# Changes to an antibody Fv against a formaldehyde-activating enzyme

A phenylalanine on a strand of the target sat among residues from both antibody chains. The target was the glutathione-dependent formaldehyde-activating enzyme from Gammaproteobacteria, possibly a single domain of it. All structures and binding effects here were computed rather than measured.

Target sequence: MNESISGQCHCGSIQWTATLPHKRALNCHCNMCRSLSGADYSSWIVIPSEQFSIMFGHEYVTEYQATESFSKSFCKKCGSTVNCINDDKFPNHIYITKGNVSTHFNIPAEIQVFTKFKADWVEVDKNIPIFN

Starting Fv: VH: QVQLQQPGAELVKPGASVKLSCKASGYISDYAFMHWVKQRPGRGLEWIGRIIPHSRDTAYNEKFKSKATLQVDKPSSTAYMQLSSLTSEDSAVYYCARTQIINGGVIDYWGQGTTLTVSS VL: QAVVTQESALTTSPGETVTLTCRSSTGAITKKDNANWVQEKPDHLFTGLIGGTSNRTPGVPARFSGSLIGDKAALTITGGQTEDEAIYFCALLTADNMVFGGGTKLTVL

Predicted structure:
Amino acid sequence: MNESISGQCHCGSIQWTATLPHKRALNCHCNMCRSLSGADYSSWIVIPSEQFSIMFGHEYVTEYQATESFSKSFCKKCGSTVNCINDDKFPNHIYITKGNVSTHFNIPAEIQVFTKFKADWVEVDKNIPIFN
Amino acid sequence: QVQLQQPGAELVKPGASVKLSCKASGYISDYAFMHWVKQRPGRGLEWIGRIIPHSRDTAYNEKFKSKATLQVDKPSSTAYMQLSSLTSEDSAVYYCARTQIINGGVIDYWGQGTTLTVSS
Amino acid sequence: QAVVTQESALTTSPGETVTLTCRSSTGAITKKDNANWVQEKPDHLFTGLIGGTSNRTPGVPARFSGSLIGDKAALTITGGQTEDEAIYFCALLTADNMVFGGGTKLTVL
């Protein structure tokens, strides 16, 4: 399938494309994802690295190495997350934040992980399989 | 097909300012790059700058930073470029053009250009 | 500031293949430079042909293709036609900049 999605940081200086199909769509409630995003949980689309391309704004991409296997790339101009890498779970793949996708798409979460670490006020969707 | 509409000509006096318009027929994407380009005979094409409609983020060629100001009015789908302190060196054809990532980073639409004449 | 250099003029014949090139003073052109090719026909009629090095604008004939060859960006016209006589500009494009080449006048005889 040659369908594509695209997205960008808030200021628009970094713009990217990704071709489908994705490998996984997941919600992660782990403490690292919560602290790195500042959100109740992170919602990811996982794409093989060769399917992801930054078209504009390479010069604004800044990387933070959170662990030996996990890094976050973000826009140094506006702070928006661009992508993450998690070599322990999905080597040779890119994690895309669903919230930054600007094209129309419908890729609901297929799994949710680390729900034992979820924020106290969050209710998880019981219809989404849990993998811990 | 041309989908960016510009006035054909503007005549202004030295020292004045002018505001050139570029109206898109239909929708301007929030994250398109709206560019402005200057053309003088024998001088080729010079990029002036671009604006991103969503954030109003601008970038300018250093040569034009004190000359040009880019704006966008999203409800009317119109981009604007104001040129200040006009001199004869500003007499040129000015184009607007659009880059969109969905088409692979192509400059997919060009305006027909506005011929600006700065004459005493 | 980068200087982008193109052949000033090239001549071809209908049915022949011609390649126009684009070179940057700052080093090899890569995909990050998002090379664009723009056609100018008489009366200032501009058409974007190629962006992102090799991505053809919808509706542009398949005889136009873009690539990287060595350190240069290239526009190849395979089986050129008389209506391809025009001036062709290369542009290198980032989020904050665009630099045009001087243009190549293509004559089709």
């Amino acid at each position: 399938m040659n369908e594509s999605i695209s997205g960008q940081c808030h200021c628009g200086s970094i713009q990217w494309t990704a071709t489908l199909p994705h490998k996984r769509a997941l919600n992660c409630h782990c403490n690292m994802c919560r602290s790195l995003s500042g959100a109740d949980y992170s919602s990811w689309i996982v794409i093989p690295s060769e399917q992801f391309s930054i078209m504009f704004g390479h010069e604004y991409v800044t990387e933070y190495q959170a662990t030996e296997s996990f890094s976050k790339s973000f826009c140094k101009k506006c702070g928006s997350t661009v992508n993450c890498i998690n070599d322990d779970k999905f080597p040779n793949h890119i994690y895309i934040t669903k919230g930054n996708v600007s094209t129309h798409f419908n890729i609901p979460a297929e799994i949710q992980v680390f729900t034992k670490f979820k924020a106290d006020w969050v209710e998880v969707d019981k219809n989404i399989p849990i993998f811990n | 097909q041309v989908q960016l509409q510009q006035p054909g000509a503007e005549l202004v006096k030295p020292g004045a300012s002018v505001k050139l318009s570029c109206k898109a027929s239909g929708y301007i994407s929030d994250y398109a790059f709206m560019h402005w380009v200057k053309q003088r005979p024998g001088r080729g094409l010079e990029w002036i700058g671009r604006i991103i409609p969503h954030s109003r983020d601008t970038a300018y060629n250093e040569k034009f930073k004190s000359k040009a100001t880019l704006q966008v009015d999203k409800p009317s789908s119109t981009a604007y470029m104001q040129l200040s302190s006009l001199t004869s060196e500003d007499s040129a054809v000015y184009y607007c053009a659009r880059t969109q990532i969905i088409n692979g980073g192509v400059i997919d639409y060009w305006g027909q250009g506005t011929t600006l004449t700065v004459s005493s | 500031q980068a200087v982008v250099t193109q052949e000033s003029a090239l001549t071809t014949s209908p049915g022949e293949t011609v390649t126009l090139t684009c070179r940057s003073s700052t080093g090899a052109i890569t995909k990050k430079d998002n090379a664009n090719w723009v056609q100018e026909k008489p009366d200032h009629l501009f058409t974007g042909l190629i962006g992102g090095t090799s991505n053809r604008t919808p509706g542009v004939p398949a005889r136009f293709s873009g690539s990287l060859i060595g350190d240069k960006a290239a526009l190849t016209i395979t089986g050129g036609q008389t209506e391809d006589e025009a001036i062709y500009f290369c542009a290198l494009l980032t989020a904050d900049n665009m630099v045009f080449g001087g243009g190549t006048k293509l004559t089709v005889l």

Numbering ran sequentially along each chain. Antibody residues are marked VH or VL, and all others belong to the target. Besides that phenylalanine, Phe56, the site included a loop running from Cys9 to Ser13, helical residues His58 to Tyr60, and Lys77. Each mutant was built on and compared with the reference, the best design up to that point.

## VL N34F

VL N34F was computed to bind far more weakly. In CDR-L1, VL Asn34 had hydrogen-bonded to the Met55 backbone and packed against Phe56, whereas the mutant could not be placed reliably on the target. Phenylalanine cannot make that bond and was probably too bulky as well.

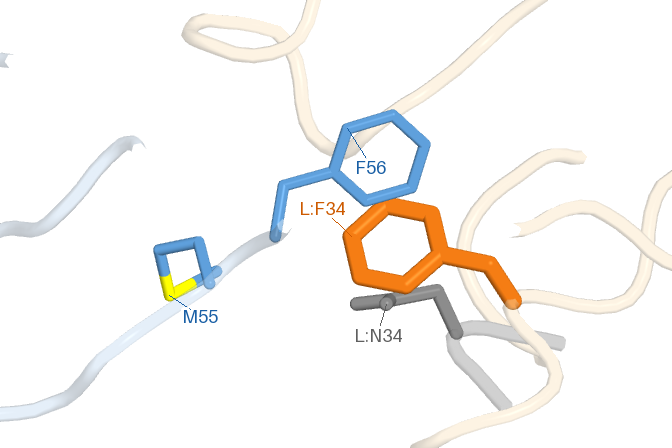
VL N34F beside Met55 and Phe56, with the old side chain gray, the new one orange and target residues blue. Throughout, dashed lines are the polar contacts of just the one model drawn; the text follows the consensus of the predictions, so the two can differ.

## VH Y31W

The VH Y31W mutant bound better in the prediction. In CDR-H1, tryptophan kept the tyrosine's packing on Gln8 and Gly12 and its backbone hydrogen bond to Gln15, and also reached His10. The larger ring plausibly covered more of the loop. This mutant became the reference.

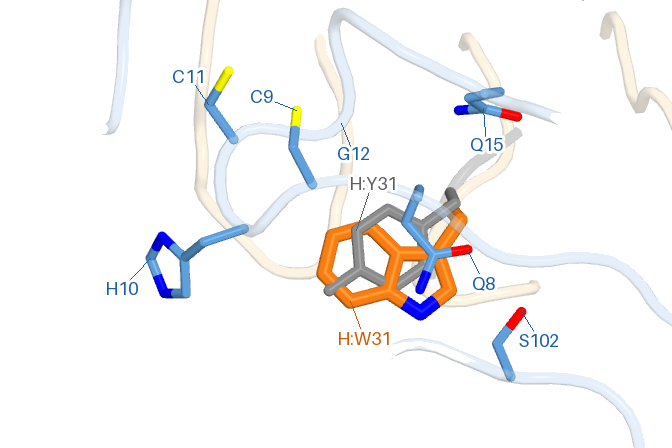
VH Y31W with Gln8, His10, Gly12 and Gln15.

## VH G104E

Relative to the reference, VH G104E sharply reduced predicted binding. Glycine and glutamate alike only grazed Met55 from CDR-H3, but VH Trp31 lost its packing on Gln8, His10 and Gly12. Replacing a flexible glycine may have reshaped the loop and shifted the fit.

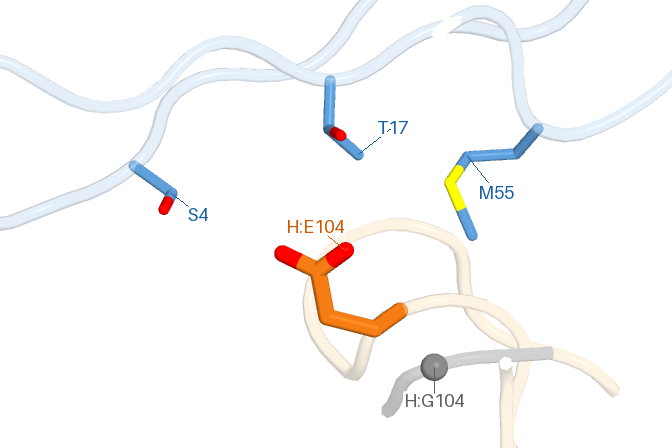
VH G104E with Ser4, Thr17 and Met55.

## VL L93E

Computed binding for VL L93E was essentially unaltered. In CDR-L3, glutamate packed against Phe56 as leucine had, perhaps through the nonpolar stem of its side chain. The reference kept leucine.

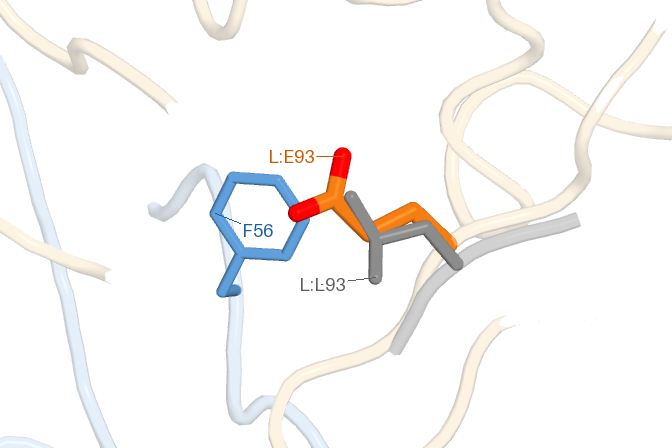
VL L93E beside Phe56.

## VH W31R

The VH W31R mutant was predicted to bind much worse. No dependable pose emerged to replace the one in which tryptophan lay across Gln8, His10 and Gly12. A flexible, charged arginine seemed a poor substitute for an aromatic ring on this surface.

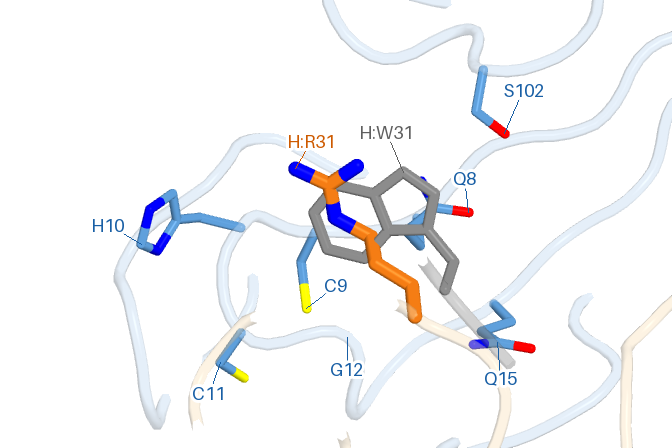
VH W31R with Gln8, His10, Gly12 and Gln15.

## VH I101N

VH I101N did essentially nothing to modelled binding. The CDR-H3 isoleucine had packed on Ser6, Gln15, Met55 and Phe56. Asparagine retained only Gln15 and Met55 but hydrogen-bonded to the Trp16 backbone, apparently an even trade. Isoleucine stayed.

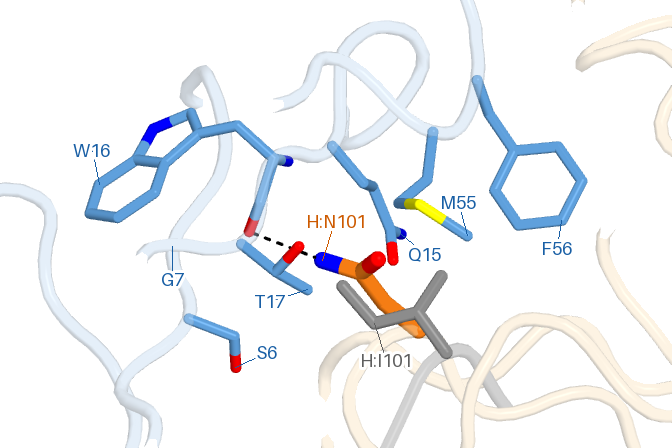
VH I101N with Ser6, Gln15, Trp16, Met55 and Phe56.

## VL A95S

For VL A95S, the calculation gave unchanged binding. The CDR-L3 alanine had rested on Ser13. Serine kept that contact, hydrogen-bonded to the Ser13 backbone and touched Phe56. The bond may only have repaid the cost of taking a hydroxyl out of water, and alanine was retained.

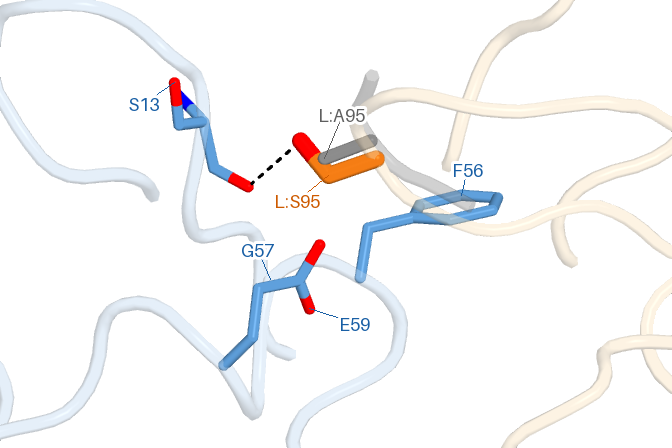
VL A95S with Ser13, Phe56 and Glu59.

## VL D96S

The VL D96S mutant was expected to bind better. The CDR-L3 aspartate had packed on and hydrogen-bonded to Tyr60, but sat near the like-charged Glu59. Serine packed on both and hydrogen-bonded to Glu59 through side chain and backbone. VL Thr94 and the VL Ala95 backbone also gained bonds to Glu59, and VL Ala95 reached Tyr60, although VH Phe33 lost touch with Gln15. Removing the repulsion probably let the loop settle against the helix. This became the reference.

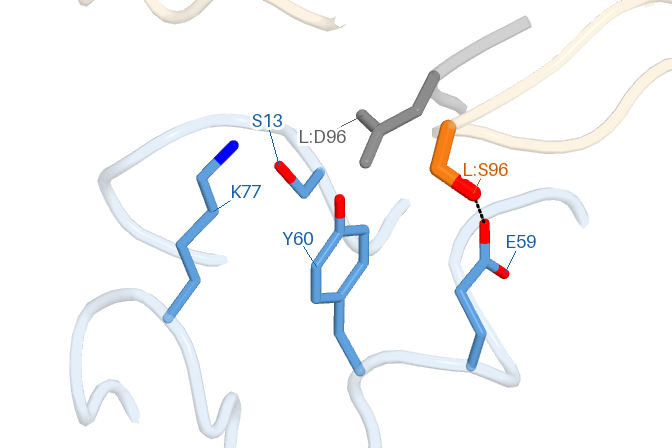
VL D96S with Glu59 and Tyr60.

## VH S55A

VH S55A improved predicted binding over the new reference. In CDR-H2, serine had packed on Cys11 and hydrogen-bonded to its backbone. Alanine gave up these contacts and packed on His10, as did the neighboring VH His54. Packing on His10 was apparently worth more than the bond. The change was carried forward.

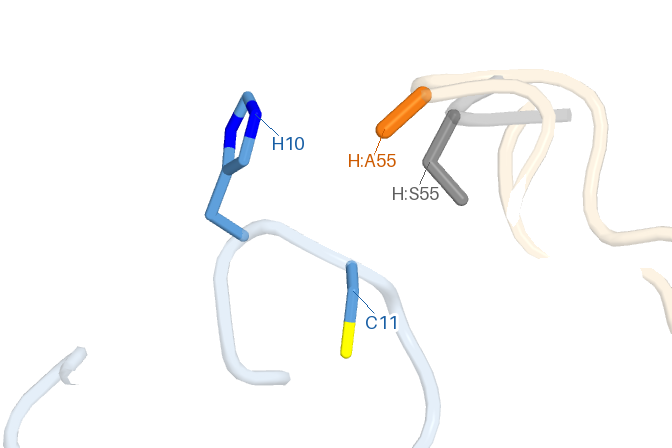
VH S55A beside His10 and Cys11.

## VL L93F

The computed result for VL L93F was far weaker binding. Phenylalanine still packed on Phe56, but VL Ala95 lost Ser13 and its backbone bond to Glu59, and VH Asp57 lost its packing on Lys77. Since glutamate had been tolerated, the rigid ring's bulk was the likely problem.

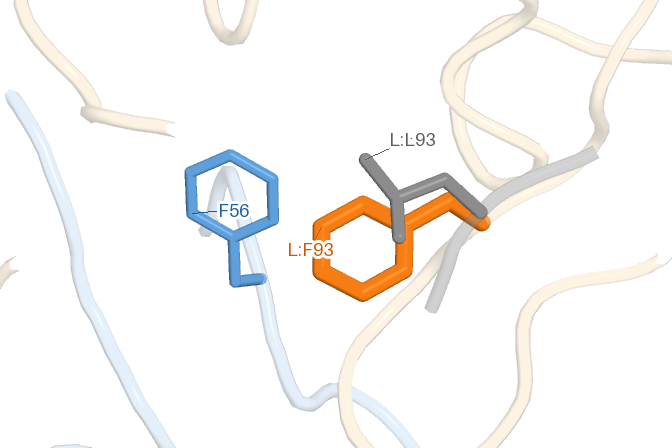
VL L93F beside Phe56.

## VH R50K

The VH R50K mutant bound far worse by prediction and yielded no trustworthy pose. The CDR-H2 arginine had hydrogen-bonded to Ser13, despite lying near the like-charged Lys77. Lysine preserved the charge, so arginine's reach and hydrogen-bonding geometry were probably what mattered.

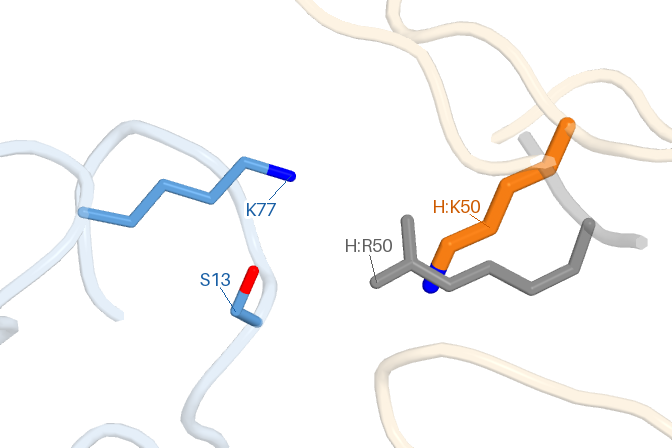
VH R50K with Ser13 and Lys77.

## VH G105A

VH G105A left modelled binding about where it was. In CDR-H3, alanine packed on Phe56, which glycine had only brushed, and VH Trp31 gained a hydrogen bond to Gln8. However, VH Asp57 lost its bond to Ser13, VH Thr99 lost Phe56, and VL Ser96 stopped packing on Glu59. These shifts seemed to cancel, and glycine stayed.

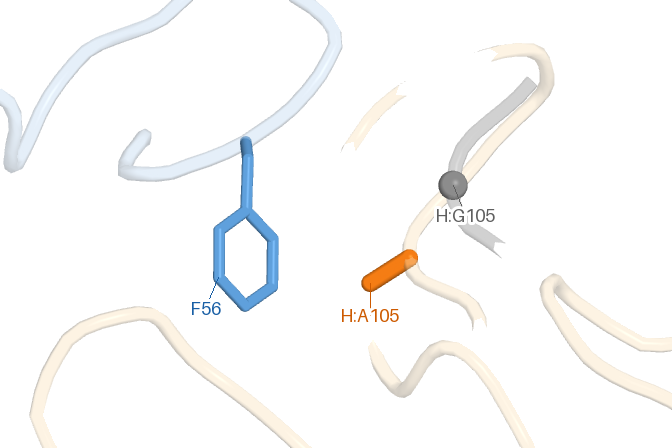
VH G105A beside Phe56.

## VH D57F

Much weaker binding was computed for VH D57F. The CDR-H2 aspartate had formed a salt bridge with Lys77 and a hydrogen bond to Ser13. Phenylalanine kept the packing on Cys11 and Lys77 and added Tyr60, but could make neither polar interaction. VH Arg50 also lost its bond to Ser13, and VH Ala55 left His10. The acid probably held this polar patch together.

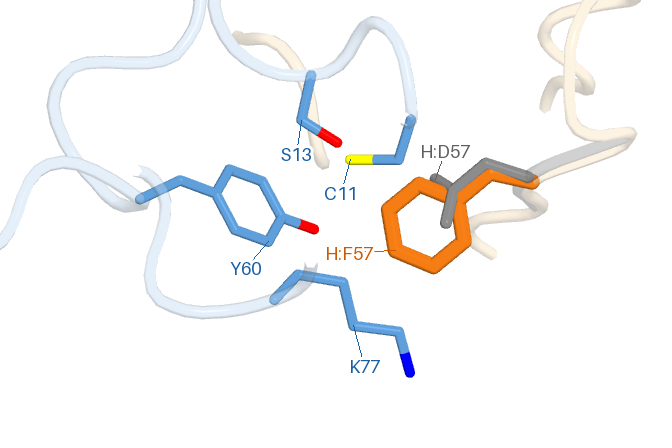
VH D57F with Cys11, Ser13, Tyr60 and Lys77.

## VL N34L

The VL N34L mutant was predicted to bind worse. Leucine packed on Phe56 but lacked asparagine's bond to the Met55 backbone, while VH Thr99 lost Phe56 and VL Ser96 stopped packing on Glu59. The setback was milder than with phenylalanine, suggesting that both the bond and side-chain size counted.

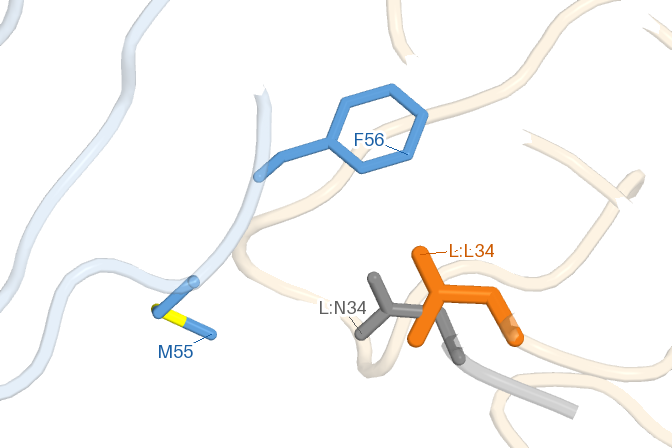
VL N34L beside Met55 and Phe56.

## VL T94L

VL T94L made no real difference to predicted binding. The CDR-L3 threonine had hydrogen-bonded to Glu59, which leucine scarcely reached. That bond appeared dispensable, perhaps because neighboring residues also held Glu59. The reference kept threonine.

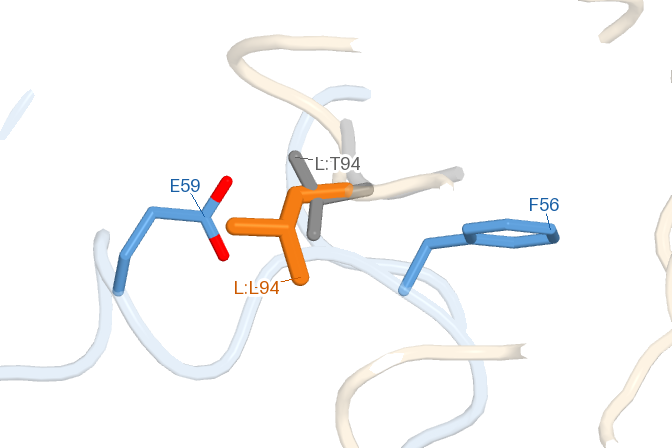
VL T94L with Phe56 and Glu59.

## VL L93V

Binding computed for VL L93V was about the same. The shorter valine made only glancing contact with Phe56, and VH Thr99 lost its packing there. Taken with glutamate and phenylalanine, this suggested that avoiding crowding mattered more than close packing. Leucine stayed.

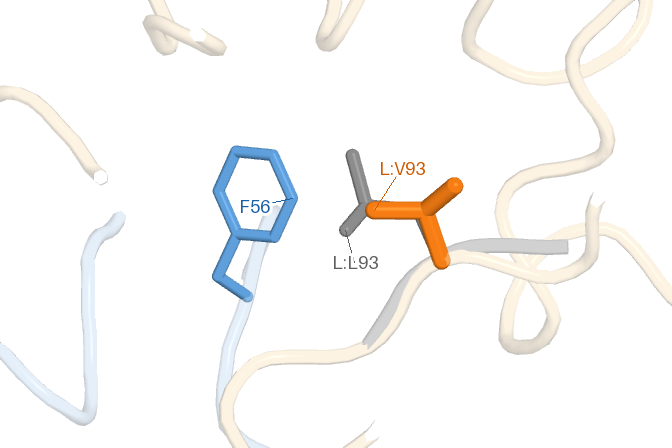
VL L93V beside Phe56.

## VL A95K

The VL A95K mutant was modelled as binding far worse, with no credible pose. Alanine had by now nestled against Ser13, Phe56 and Tyr60, with its backbone bonded to Glu59. Serine had fitted earlier, but a long, charged lysine probably could not.

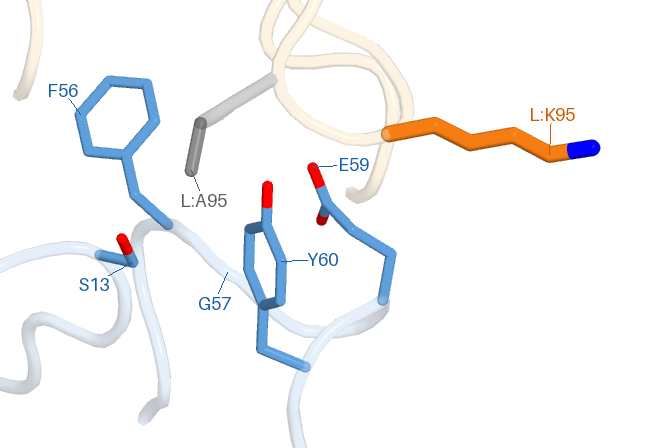
VL A95K laid onto the reference pose, with Ser13, Phe56, Glu59 and Tyr60.

## The final design

The best design carried VH Y31W + VH S55A + VL D96S. It was predicted to bind far better than the starting Fv, with a confidently modelled interface.

Final Fv: VH: QVQLQQPGAELVKPGASVKLSCKASGYISDWAFMHWVKQRPGRGLEWIGRIIPHARDTAYNEKFKSKATLQVDKPSSTAYMQLSSLTSEDSAVYYCARTQIINGGVIDYWGQGTTLTVSS VL: QAVVTQESALTTSPGETVTLTCRSSTGAITKKDNANWVQEKPDHLFTGLIGGTSNRTPGVPARFSGSLIGDKAALTITGGQTEDEAIYFCALLTASNMVFGGGTKLTVL

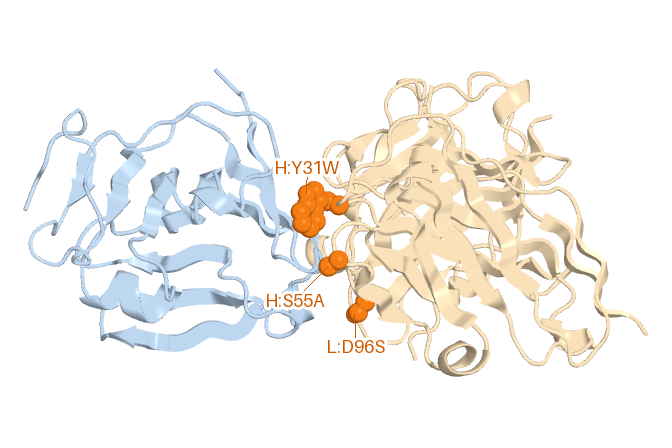
The final complex, with the target pale blue, the Fv pale orange and the side chains changed from the start as orange spheres.

## What this target wants from a binder

Along the loop containing His10, the predictions favored a large aromatic at VH 31, tryptophan over tyrosine, and alanine over serine at VH 55. At Ser13 and Lys77, they favored the polar pair of VH Arg50 and VH Asp57. Facing Glu59, they preferred a small, neutral hydrogen-bonding residue at VL 96 to an acid.

Around Phe56, they favored asparagine at VL 34 to bond with the Met55 backbone, a small residue at VL 95, and a side chain no bulkier than leucine at VL 93. VH 101, VH 105 and VL 94 tolerated the changes tried, without predicted gain.

The changes to avoid were phenylalanine at VL 34, VL 93 or VH 57, leucine at VL 34, arginine at VH 31, lysine at VH 50 or VL 95, and glutamate in place of VH Gly104.